Our target is a bacterial metal-sensitive transcriptional regulator. The site we are looking at is an almost entirely helical surface toward the end of its chain, where hydrophobic side chains lie among polar and charged ones.

Here is the target sequence: MAGHKRNILPLPHRHAHGVTPGIKRANLHRLKRIEGQVRGLQQMVQDDRYCPDILVQVAAVREALAALRASLLQNHLEHCLTHALRGGGKQAVAMQAEFMKLIRQP

And here is our starting design, a minibinder of 79 residues: PPSRAELRRKPARLMKKLMKKIKKKAKKKKTPELQIIEQFAAMLADFFEQFGGQNPEADRRIERMIQQLEDFVDAVDDD

Every structure and binding effect that follows is computed, and would take experiments to confirm. Each trial makes one change to the best design so far, which we call the template.

We begin with F47I, in the binder's second helix, and it is predicted to diminish binding. An aromatic ring gives way to a smaller, branched side chain. Neither version settles into a reliable position on the target, so we have no contacts to explain the difference.

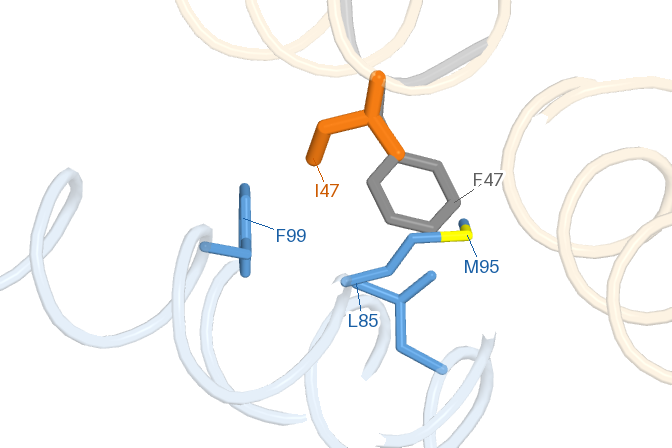
F47I near target Leu85, Met95 and Phe99, with the old binder laid onto the new pose, the old side chain in gray, the new one in orange and target residues in blue. Dashes in these pictures mark polar contacts in a single prediction; the text goes by what most predictions agree on, which may be fewer bonds.

L44M, on the same helix, leaves predicted binding about where it was. Methionine is a more flexible hydrophobic residue than leucine, but the binder's placement stays uncertain with either. The starting design remains our template.

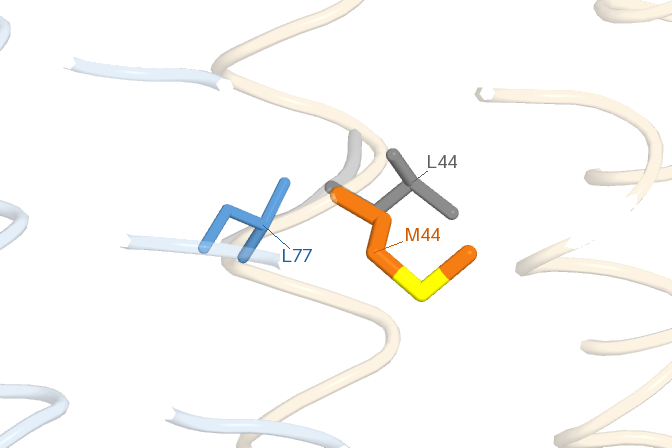
L44M beside target Leu77.

Next comes D46E, also in the second helix, and the modelled interface improves dramatically. The binder now docks convincingly, with its Glu46 lying against target Met100 and Ile103. Glutamate keeps aspartate's negative charge and adds one methylene group, so the extra reach plausibly lets it rest on those hydrophobic residues while its charged tip stays exposed. We carry this change forward.

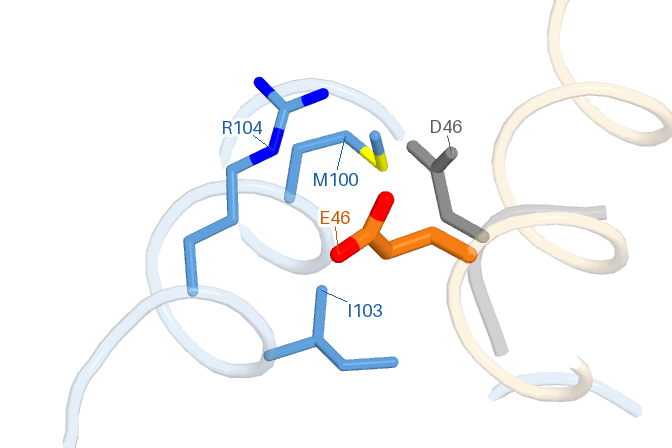
D46E with target Met100, Ile103 and Arg104.

In the third helix, A58S is predicted to boost binding. The binder's alanine already makes a backbone hydrogen bond to target Gln74. Serine preserves it and adds a side-chain hydrogen bond to the same residue. A small hydroxyl is a natural partner for an amide, which probably explains the benefit, and Ser58 joins the template.

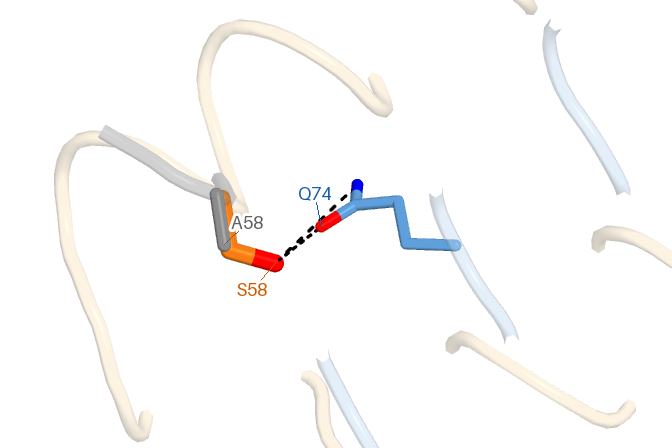
A58S beside target Gln74.

F40D, back in the second helix, brings a large predicted loss. The binder's Phe40 nestles among target Leu77, Cys80, Leu81 and Ala84, and with aspartate there, the model no longer places the binder reliably. Removing the ring and pushing a charge toward an oily patch would both be costly.

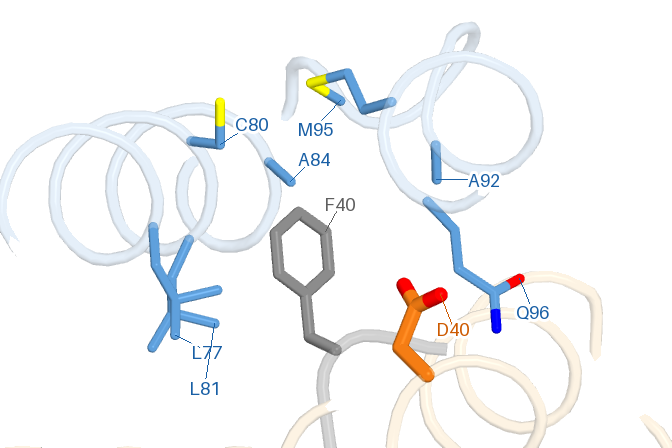
F40D laid onto the earlier design's pose, with target residues including Leu77, Cys80, Leu81 and Ala84.

With E46R, the modelled interface deteriorates sharply. Arginine still lies against target Met100 and Ile103, but it brings a positive charge close to target Arg104. The binder's Gln50 also loses its packing and hydrogen bond with target Ile103. Repulsion between the arginines may be prying this edge of the interface open.

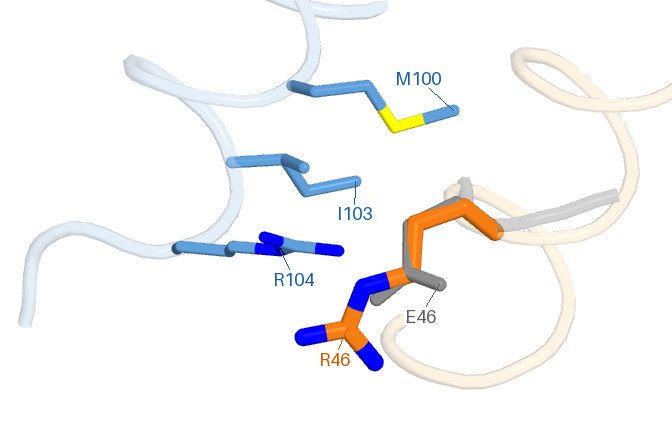
E46R with target Met100, Ile103 and Arg104.

Now take F72A, in the third helix, which outperforms the template in silico. The phenylalanine rests on target Leu85, whereas alanine only grazes it, so the contacts do not explain the gain. Perhaps the large ring hinders the fit of its neighbours. Ala72 goes into the template.

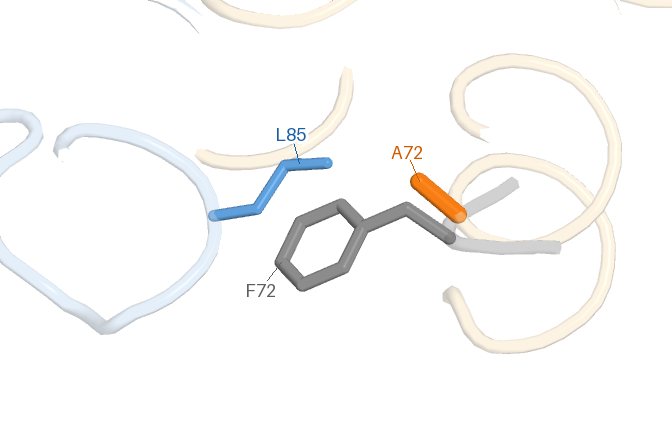
F72A beside target Leu85.

I36L, early in the second helix, makes no appreciable difference to predicted binding. Isoleucine meets target Gly89 and Ala92, while leucine meets Ala84 and Ala92, and the binder's Gln39 slips away from target Val93. These equally sized hydrophobic residues seem to offer comparable fits, and we keep isoleucine.

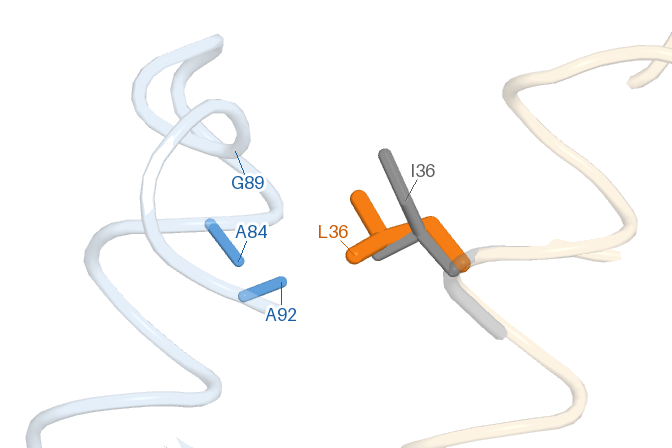
I36L among target Ala84, Gly89 and Ala92.

E46F is predicted to impair binding. The ring covers target Met100 and Ile103 as glutamate does, but elsewhere binder Gln39 loses target Val93, and binder Phe47 loses target Ala70. Taken with aspartate and arginine, this suggests that position 46 benefits from length and negative charge together. The charge may complement target Arg104, although no salt bridge appears.

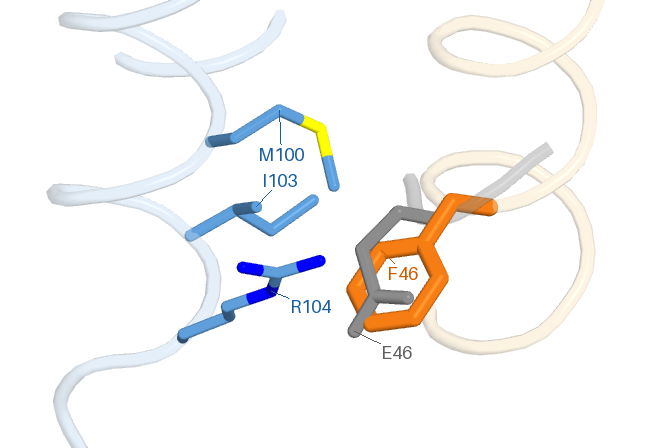
E46F with target Met100, Ile103 and Arg104.

In the third helix, R61I underperforms in silico. The binder's arginine lies along target Gln74, hydrogen-bonds to Gln74 and Asn75, and forms a salt bridge with Glu78. Isoleucine has no polar group and retains only the packing against Gln74. Binder Arg64 picks up a salt bridge to target Glu78, but apparently that cannot replace the whole network.

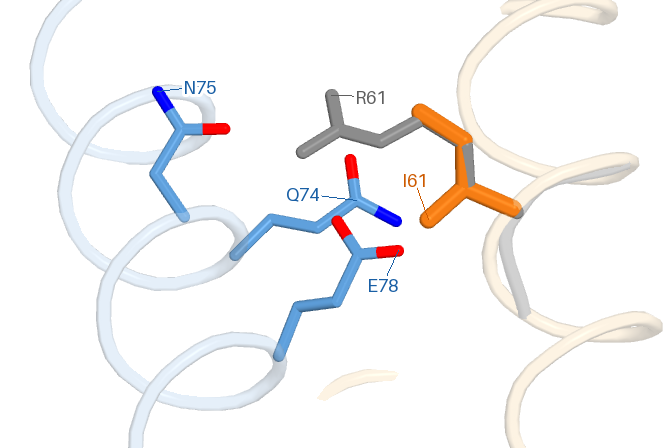
R61I with target Gln74, Asn75 and Glu78.

Q39M, in the second helix, comes out about level with the template in silico. Glutamine lies against target Val93 and Gln96, and methionine keeps these while also reaching Ala92. An added contact need not mean a better design, and Gln39 stays.

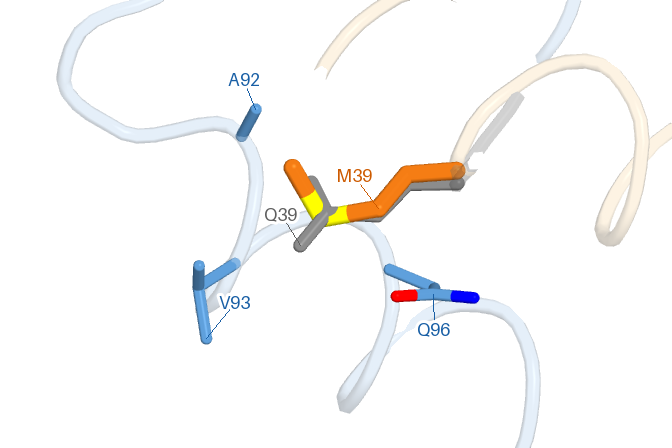
Q39M with target Ala92, Val93 and Gln96.

For S58Y, the predicted loss is large. Tyrosine keeps the backbone hydrogen bond to target Gln74, presses against Ser71 and Gln74, and reaches target Arg30 with a new hydrogen bond. What disappears is serine's side-chain bond to Gln74. Since alanine also lacks that bond, bulk may be an additional problem, with the ring wedged where the helices need to sit close.

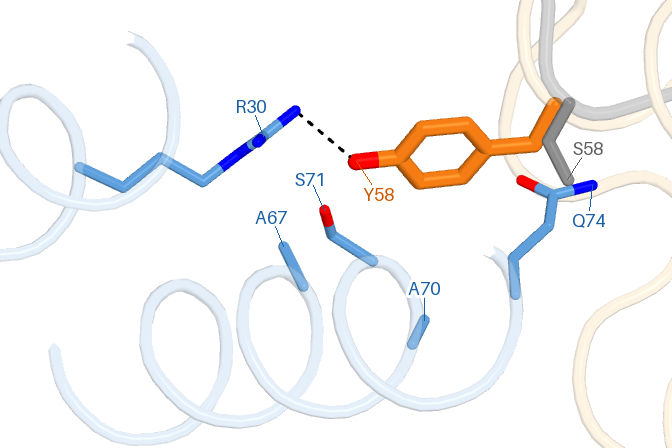
S58Y among target Arg30, Ala67, Ala70, Ser71 and Gln74.

E38A, in the second helix, leaves the modelled interface essentially as good as before. Neither residue makes lasting contact with the target, which fits the lack of effect. The template keeps its glutamate.

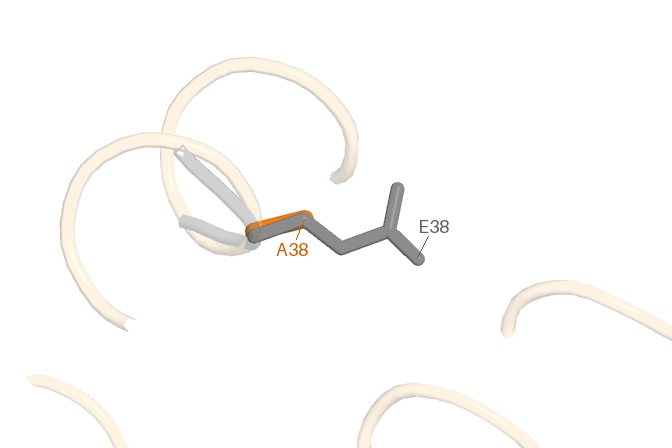
E38A, with no target residue near enough to be drawn.

Further along that helix, Q50E is predicted to diminish binding. Glutamine rests on target Ile103 and hydrogen-bonds to its backbone. Glutamate instead forms a salt bridge with target Arg69, while binder Phe47 gains target Phe99 and loses Ala70. An amide can donate a hydrogen bond and a carboxylate cannot, so the likely lesson is that this backbone link is worth more than the new charge pair.

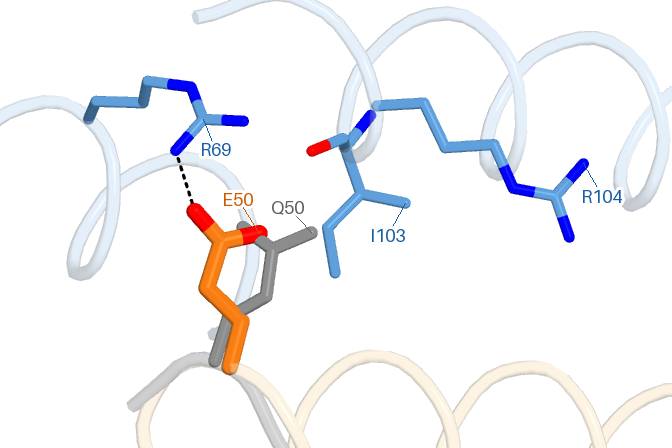
Q50E with target Arg69, Ile103 and Arg104.

I62E, in the third helix, underperforms by a wide margin in silico. Either residue only brushes target Gln74, yet contacts shift along the binder's second helix. Its Ile36 loses target Gly89 and Ala92, and its Gln39 loses Val93, while its Phe40 gains target Ala92 and Gln96, and its Met43 gains Met100. Isoleucine may help hold the binder's own helices together, a job that a charged residue would do poorly.

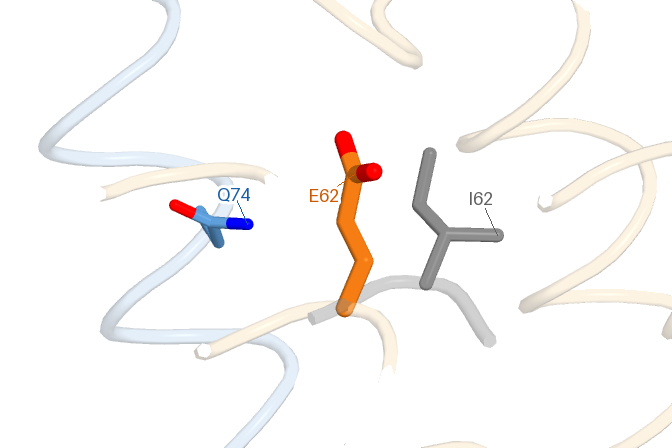
I62E beside target Gln74.

Q39S yields neither a predicted gain nor a loss. Serine trades target Val93 for Ala92, stays against Gln96 and adds a hydrogen bond to it. With glutamine, methionine and serine all faring alike, this binder position looks tolerant, and the template is unchanged.

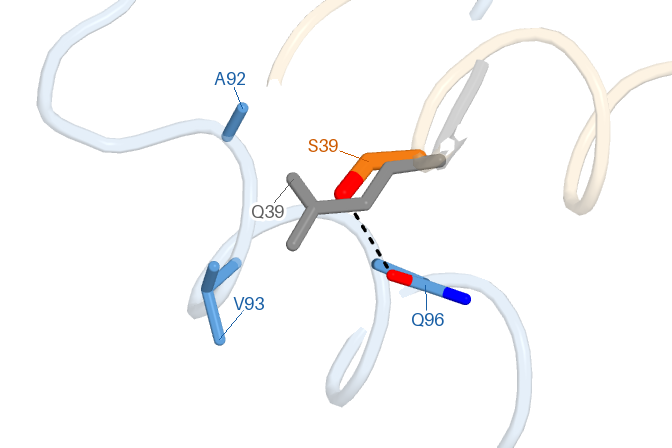
Q39S with target Ala92, Val93 and Gln96.

With F51I, late in the second helix, the modelled interface deteriorates. Phenylalanine spans target Ala70, Leu73 and Ile103, but isoleucine reaches only Ala70. Binder residues Phe40, Met43 and Phe47 pick up contacts, while Ile36 and Gln39 shed some. The broad ring seems to bridge the target's helices in a way the shorter side chain cannot.

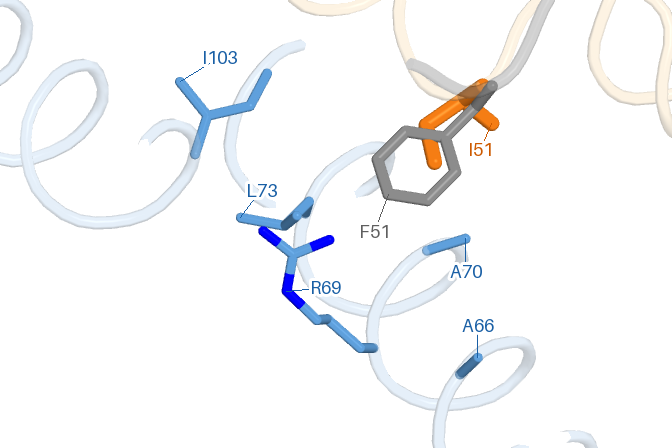
F51I among target Ala66, Arg69, Ala70, Leu73 and Ile103.

One helical turn back, F47M is predicted to impair binding. Methionine keeps target Leu73 and Gln74 but exchanges Ala70 and Ile103 for Leu77 and Phe99, and binder Met43 gains target Met100. Isoleucine also falls short at this position, though in a design of uncertain placement, so the flat, rigid ring probably offers something beyond hydrophobicity.

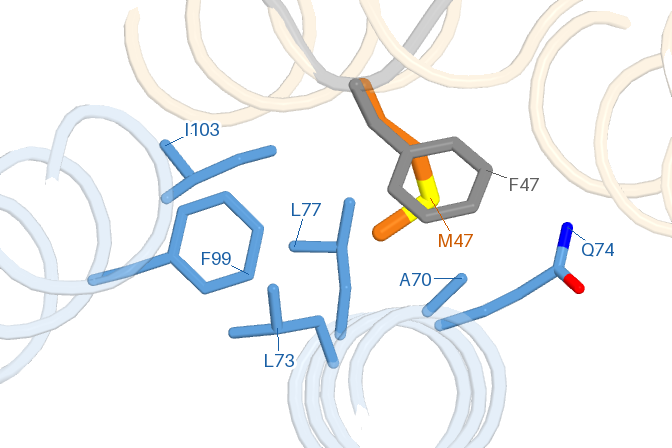
F47M among target Ala70, Leu73, Gln74, Leu77, Phe99 and Ile103.

The best design overall is therefore D46E+A58S+F72A. It far outperforms the starting design in silico, and its interface is predicted with confidence.

Here is its sequence: PPSRAELRRKPARLMKKLMKKIKKKAKKKKTPELQIIEQFAAMLAEFFEQFGGQNPESDRRIERMIQQLEDAVDAVDDD

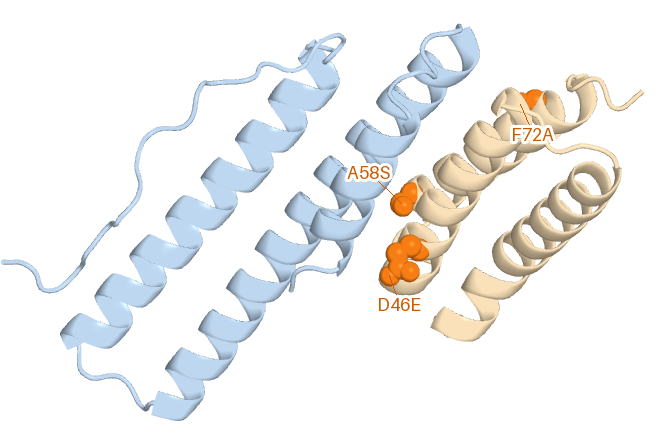
The whole final complex, with the target in pale blue, the binder in pale orange and the side chains that differ from the start as orange spheres.

So what does this target want from a binder? The predictions favor a hydrophobic face on the second helix, built around phenylalanines. Binder Phe40 covers the target patch around Leu77 and Leu81, while binder Phe47 and Phe51 span target Ala70, Leu73 and Ile103. The binder's Met43, Leu44, Met65, Gln68 and Leu69 fill out the contact with target Leu77 and Leu81.

Around that core, they favor closely matched polar residues on the binder: glutamate at 46 to reach target Met100 and Ile103, glutamine at 50 for the backbone of Ile103, a small serine at 58 for Gln74, and arginine at 61 for Gln74, Asn75 and Glu78. Alanine is preferred to phenylalanine at binder position 72, while 36, 38 and 39 tolerate the changes tried.

Finally, the predictions argue against a negative charge at binder positions 40, 50 or 62, a positive charge at 46 beside target Arg104, a bulky residue at 58, and giving up the aromatic rings at the heart of the interface.